# Nanobody variants against porcine AQN-3

The target was carbohydrate-binding protein AQN-3 from Sus scrofa.

Target sequence: AQNKGSDDCGGFLKNYSGWISYYKALTTNCVWTIEMKPGHKIILQILPLNLTCGKEYLEVRDQRAGPDNFLKVCGGTGFVYQSSHNVATVKYSRDSHHPASSFNVYFYGIPQGAKA

Starting nanobody, numbered sequentially along the chain: EVQLLESGGGEVQPGGSLRLSCAASGFTLGSSLMSWYRQAPGKQREWVSTIVVSGDTAYAESVKGRFTISRDNAKNTLYLQMSSLRAEDTAVYYCARDELDGSGIVGRLKPVWGQGTLVTVKP

Predicted complex (target, then binder):
């Protein structure tokens, strides 16, 4: 079964849970906006990354949090981001001539105040 | 006490199949994010596959289409079905419980590891 979410560059996602999985696409900047019902927050689990640091990155941002409340990463064994509200964005960016890597992010909603 | 015990490794010819098992104790496997990792000789440990609490799965590009992660919640056991095995799949395979490690907005996935089971793909 293919529960990998969208392989398009960016999009608007309202499912209670799902995947953002992006494979070797030509587009250099992609933004996914995730929106849960009010009263929920979003947990994003970024699976281990092997992006090229300095050339590619993922950025996760809570649009209602302050400007310093974001995660920007290129590699590692995995990360979790917890939004403060019901909307978050995931951005993939790479240098225009750098080959794309693949990545996987699982997201799901939980009630605000609940523990991930 | 959390324990993970991998089994099912062994020697296999290219193109062959193996099924790895990971018996878990001390926690409910179906309520956790569970993964397989592997470490080839002289290389860093790498992620292979994850099954999340809902049952959704993801795979590393190198194994996609050949490996299938699954679980049996009644037996508290995680599986990795491997097929079309290649020499580059030779590694020690580790079962892992991926825990959230951190407070506030950002944390890390912190694996709790089993002891591993060796898979050798030989001509």
């Amino acid at each position: 079964a293919q529960n990998k979410g969208s392989d398009d560059c960016g999009g608007f996602l309202k499912n209670y849970s799902g995947w953002i999985s992006y494979y070797k696409a030509l587009t250099t900047n992609c933004v996914w906006t995730i929106e849960m019902k009010p009263g929920h927050k979003i947990i994003l689990q970024i699976l281990p990354l092997n992006l090229t640091c300095g050339k590619e990155y993922l950025e996760v941002r809570d649009q209602r949090a302050g400007p310093d409340n974001f995660l920007k990463v290129c590699g590692g064994t995995g990360f979790v981001y917890q939004s403060s509200h019901n909307v978050a964005t995931v951005k993939y960016s790479r240098d225009s001539h750098h080959p794309a890597s693949s990545f996987n992010v699982y997201f799901y909603g939980i009630p605000q105040g609940a523990k991930a | 006490e959390v324990q993970l015990l991998e089994s099912g490794g062994g020697e296999v010819q290219p193109g062959g199949s193996l099924r790895l098992s990971c018996a878990a104790s001390g926690f409910t496997l179906g309520s956790s994010l569970m993964s397989w990792y592997r470490q080839a000789p002289g290389k860093q440990r790498e992620w292979v596959s994850t099954i999340v609490v809902s049952g959704d799965t993801a795979y590393a590009e190198s194994v996609k289409g050949r490996f299938t992660i699954s679980r049996d919640n009644a037996k508290n056991t995680l599986y990795l079905q491997m097929s079309s095995l290649r020499a580059e799949d030779t590694a020690v395979y580790y079962c892992a419980r991926d825990e959230l490690d951190g407070s506030g907005i950002v944390g890390r996935l912190k694996p709790v590891w089993g002891q591993g089971t060796l898979v050798t793909v030989k001509p």

All structures were modelled, and every stated effect on binding came from a computed interface score rather than a measurement.

## 1. R108E

This mutation reversed the charge of binder Arg108 in CDR3, whose contacts were unknown because the starting design could not be placed reliably on the target. The variant was inferior by the score. Its placement was also uncertain, so no contact explained the decline, and the starting design remained the current lead.

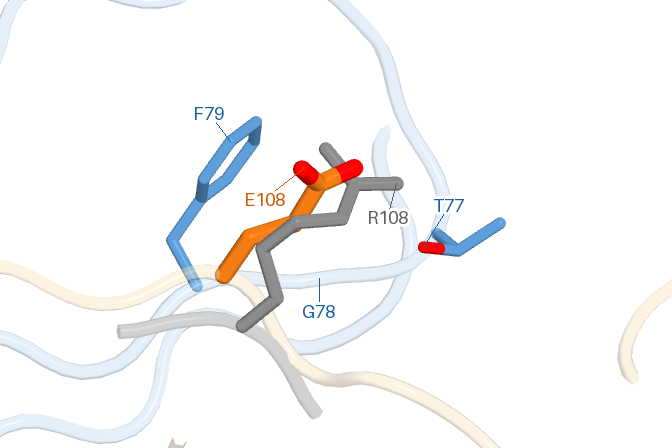
R108E near target Thr77, Gly78 and Phe79, with the old side chain in gray, the new one in orange and target residues in blue. Dashes in these pictures mark polar contacts in a single prediction; a bond that most other predictions lack is treated as absent in the text.

## 2. A58Y and I105Y

Tyrosines replaced binder Ala58 in CDR2 and Ile105 in CDR3, neither of which had assignable contacts. The pair was predicted to be damaging and was dropped. No dependable binding mode emerged, and the effects of the two aromatic rings could not be separated.

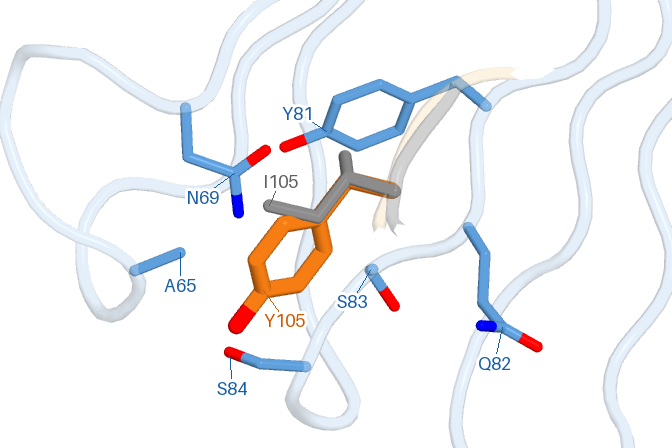
I105Y with target residues including Asn69, Tyr81 and Gln82.

## 3. G104Y and I105N

In CDR3, flexible Gly104 became a bulky tyrosine and hydrophobic Ile105 a polar asparagine; neither original residue had known partners. By the score, the result was inferior to the current lead and was not kept. The complex remained too uncertain to suggest a cause.

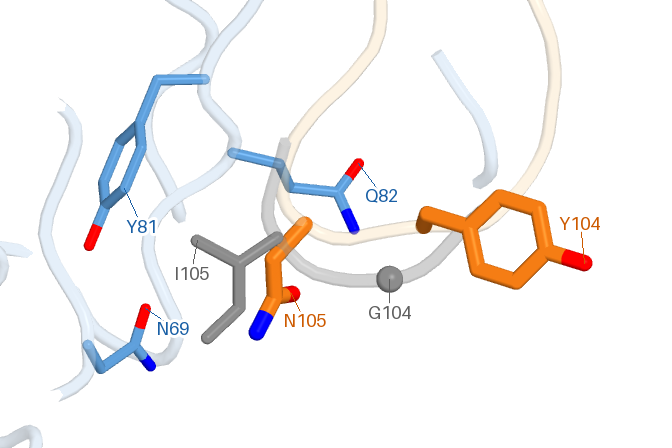
G104Y and I105N beside target Asn69, Tyr81 and Gln82.

## 4. G104N

Binder Gly104, with no established contacts, was changed alone to asparagine. This was predicted to be damaging, and glycine stayed. The variant had no reliable placement, although the declines here and in step 3 were both compatible with a loop that benefited from glycine's backbone freedom.

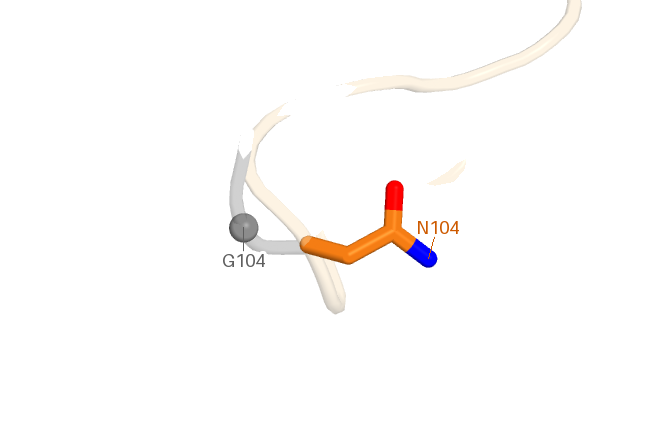
G104N, with no target residue close enough to be drawn.

## 5. T50M and D56T

This step lengthened Thr50 to methionine and exchanged acidic Asp56 for threonine, at CDR2 positions whose partners were undefined. The combination was inferior by the score and was discarded. With the binding geometry unresolved, neither mutation could be singled out.

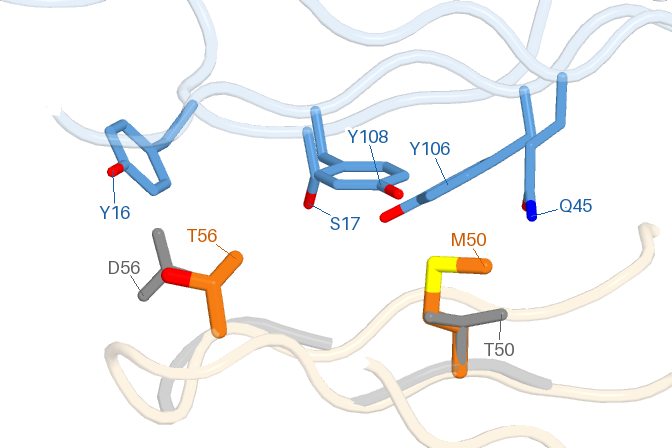
T50M and D56T, with the old binder laid onto the new pose, near target residues including Gln45, Tyr106 and Tyr108.

## 6. S54G and I105Y

Ser54 in CDR2 became glycine and Ile105 in CDR3 became tyrosine, again without known prior contacts. The pair was predicted to be tolerated, ranking about level with the current lead, which it did not replace. The model still offered no trustworthy interface to interpret.

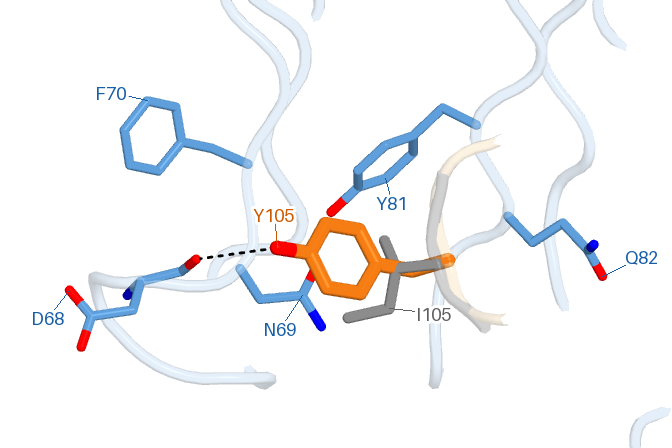
I105Y alongside target Asp68, Asn69, Phe70, Tyr81 and Gln82.

## 7. A58Q and R108K

Binder Ala58 was enlarged to glutamine, and Arg108 became lysine, preserving its positive charge. Neither had defined partners beforehand. The variant was slightly inferior by the score and was set aside; its uncertain placement left the small loss unexplained.

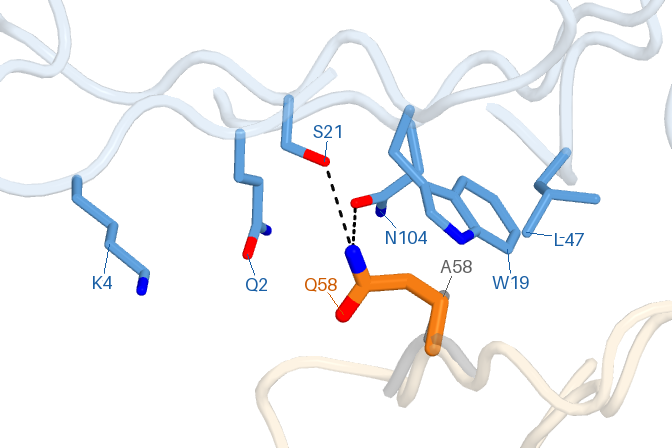
A58Q among target residues including Lys4, Trp19 and Asn104.

## 8. L100V and I105Y

Within CDR3, Leu100 was shortened to valine and Ile105 became tyrosine; the contacts of both original residues were unknown. The pair was predicted to be strongly advantageous, and this variant became the current lead.

The nanobody now adopted a well-defined position. Its Tyr105 lay against target Asn69, Phe70 and Tyr81 and formed a main-chain hydrogen bond with target Gln82, while its Val100 only grazed target Val80. A tyrosine ring plausibly suited this mixed aromatic and polar patch. However, I105Y had brought no gain alongside other mutations in steps 2 and 6, and L100V was never tested alone, so the credit belonged to the pair.

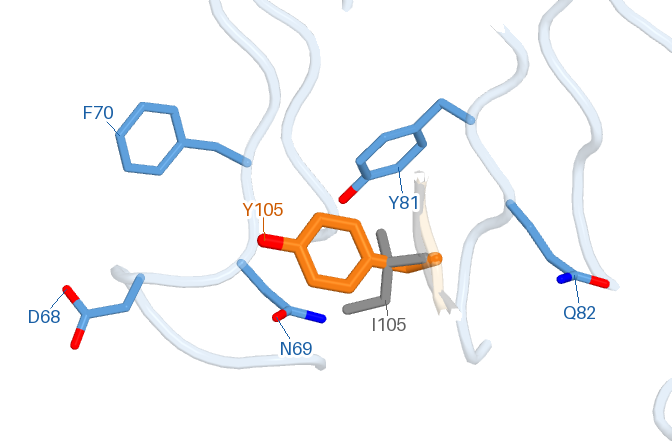
I105Y with target Asp68, Asn69, Phe70, Tyr81 and Gln82.

## 9. T57V and L109T

Valine replaced CDR2 Thr57, which had brushed target Trp19, and threonine replaced CDR3 Leu109. The leucine had rested against target Gly78, Phe79 and Val80, with its backbone hydrogen-bonded to target Thr77 and Gly78. The variant was far inferior by the score and was not carried forward.

A reliable binding mode was lost. The shorter, polar threonine may have removed hydrophobic packing that supported the backbone pairing, although T57V could also have contributed.

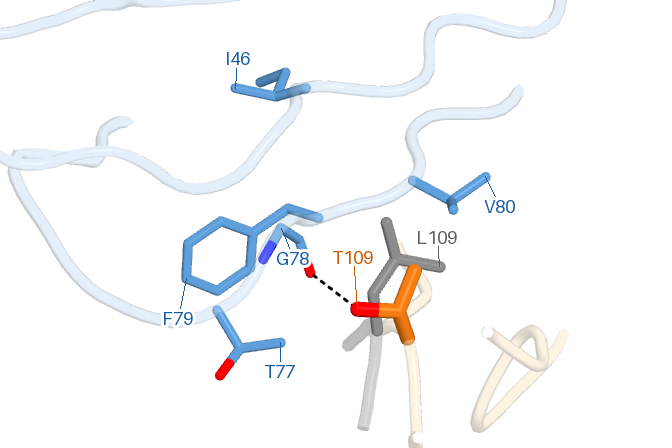
L109T near target Ile46, Thr77, Gly78, Phe79 and Val80.

## 10. G107A

A methyl group was added at CDR3 Gly107, whose backbone was hydrogen-bonded to that of target Val80. Slightly superior by the score, the variant became the current lead. Ala107 kept the same bond and gained no contacts. Alanine favors extended backbone conformations more than glycine does, so it may have steadied this segment against the target strand.

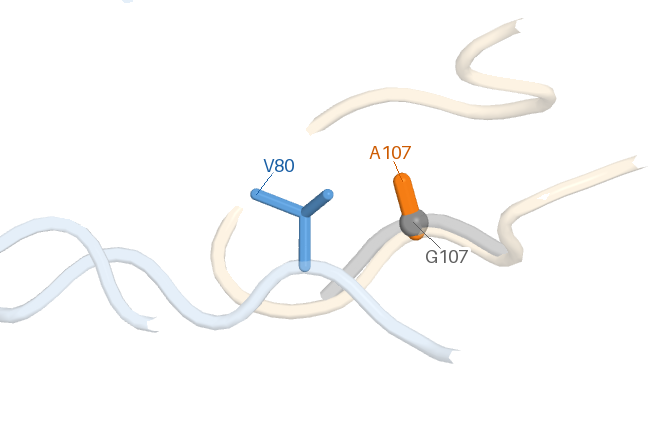
G107A next to target Val80.

## 11. S54P

Proline replaced CDR2 Ser54, which had formed a hydrogen bond to target Tyr106. The mutation was predicted to be tolerated, with essentially no change, and the current lead kept serine.

Pro54 traded the hydrogen bond for packing against the same tyrosine. Elsewhere, binder Asp56 gained a hydrogen bond to target Trp19, and binder Lys64 gained packing and a hydrogen bond with target Tyr23. Binder Trp47 and Asp56 lost their packing against target Leu47 and Tyr106, respectively. These gains and losses may have roughly cancelled.

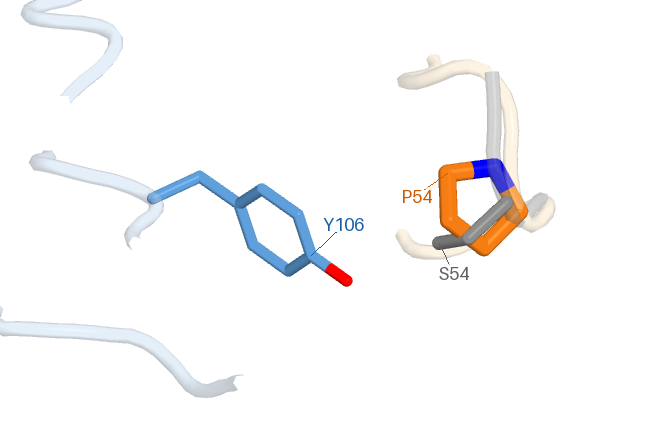
S54P beside target Tyr106.

## 12. D56I

CDR2 Asp56, which lay against target Trp19 and Tyr106, became isoleucine. The mutation was predicted to be severely damaging and was rejected. The nanobody could no longer be placed with confidence. Although aromatic neighbors might seem to invite a hydrophobic residue, isoleucine's β-branched side chain may have crowded the site or strained the CDR2 turn.

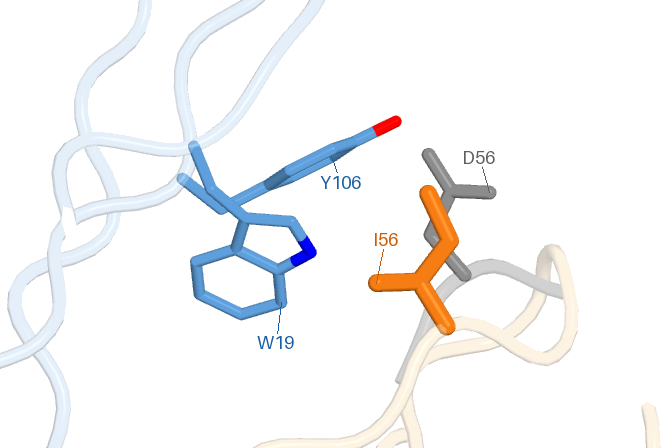
D56I with target Trp19 and Tyr106.

## 13. D56G

The same Asp56 was changed to glycine, removing its side chain from beside target Trp19 and Tyr106. This variant was superior by the score and took over as the current lead.

Gly56 made only glancing contact with target Trp19, so added packing did not explain the gain. Glycine may have relaxed the turn or avoided the cost of partly burying a charge. A preference for a small, flexible residue also fitted the losses with isoleucine and, less directly, with threonine in step 5.

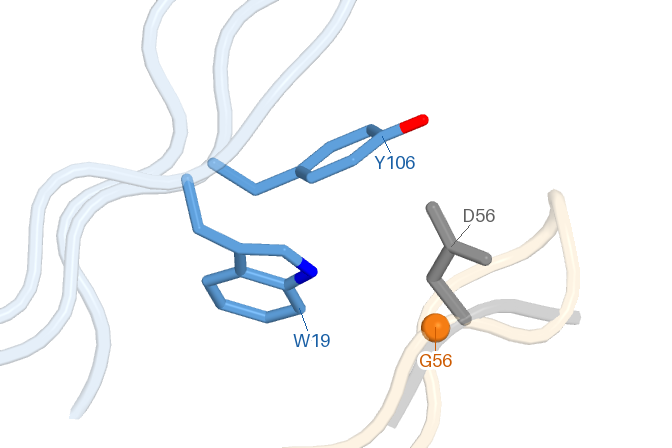
D56G with target Trp19 and Tyr106.

## 14. A58T

Threonine replaced CDR2 Ala58, which had nestled against target Trp19 and Asn104. By the score the variant was far inferior, so alanine was retained.

Thr58 preserved that packing and added hydrogen bonds to target Lys4 and Asn104. Binder Tyr37 and Trp47 gained packing against target Pro48 and Asn104, respectively, and the backbone of binder Thr57 bonded to target Lys4. These additions did not account for the loss. Crowding or desolvation may have outweighed them, consistent with the declines when tyrosine and glutamine occupied this position, though those came with other mutations.

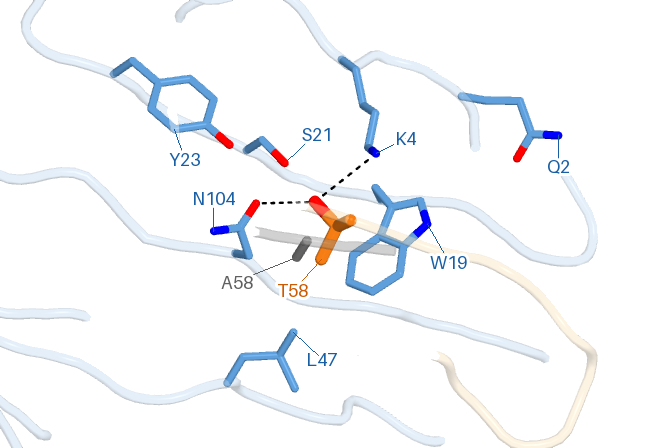
A58T among target residues including Lys4, Trp19, Leu47 and Asn104.

## 15. V100W and L109F

Tryptophan replaced binder Val100, which had lightly touched target Val80. Phenylalanine replaced binder Leu109, which had engaged target Thr77 through Val80 by packing and backbone hydrogen bonds. The pair was predicted to be highly damaging and was dropped.

No dependable complex remained, and either large ring could have displaced CDR3. Together with step 9, this suggested a preference for leucine at position 109, although neither step isolated it.

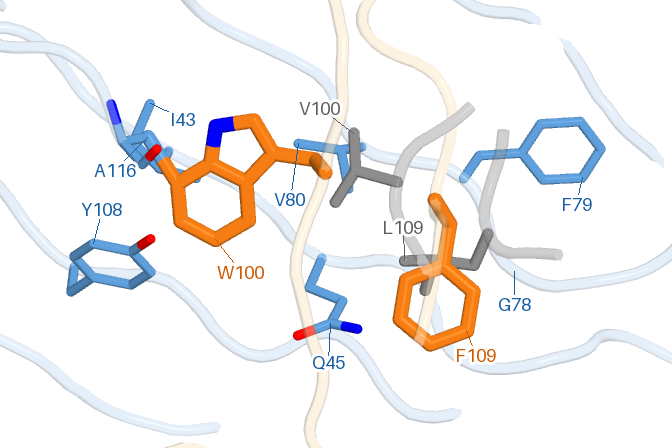
V100W and L109F near target residues including Gln45, Gly78, Phe79 and Val80.

## The best design and what the predictions favored

The best design carried L100V, I105Y, G107A and D56G. It was far superior to the start by the score and had a confidently modelled interface.

Final sequence: EVQLLESGGGEVQPGGSLRLSCAASGFTLGSSLMSWYRQAPGKQREWVSTIVVSGGTAYAESVKGRFTISRDNAKNTLYLQMSSLRAEDTAVYYCARDEVDGSGYVARLKPVWGQGTLVTVKP

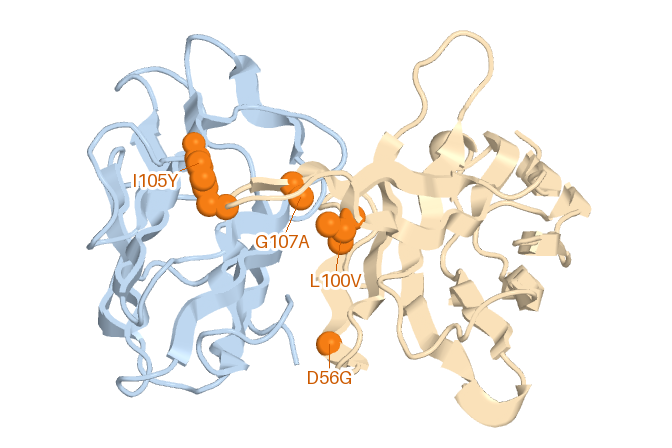
The whole final complex, with the target in pale blue, the binder in pale orange and side chains that differ from the start as orange spheres.

The predictions favored a CDR3 running along target Thr77 to Gln82, held by backbone hydrogen bonds from binder Tyr105, Ala107 and Leu109. The preferred side chains were an aromatic at 105, introduced together with valine at 100, a small alanine at 107 and an aliphatic leucine at 109. Binder Val106 added packing against target Leu71 and Tyr81, while binder Arg108 and Pro111 met target Phe79 and Thr77, respectively.

On a second patch, binder Val52 and Ala58 provided compact nonpolar surfaces for target Trp19, Asn104 and Tyr106. Binder position 54 accepted either serine or proline beside that tyrosine, and position 56 did best as glycine. Binder Leu33, Thr50 and framework Trp47 completed the interface around target Gln45, Leu47 and Pro48.

The predictions argued against β-branched residues at binder positions 56 and 58, even when they offered hydrophobic surface or new hydrogen bonds. More tentatively, they disfavored replacing Gly104, placing a bulky ring at 100, or making position 109 polar or aromatic.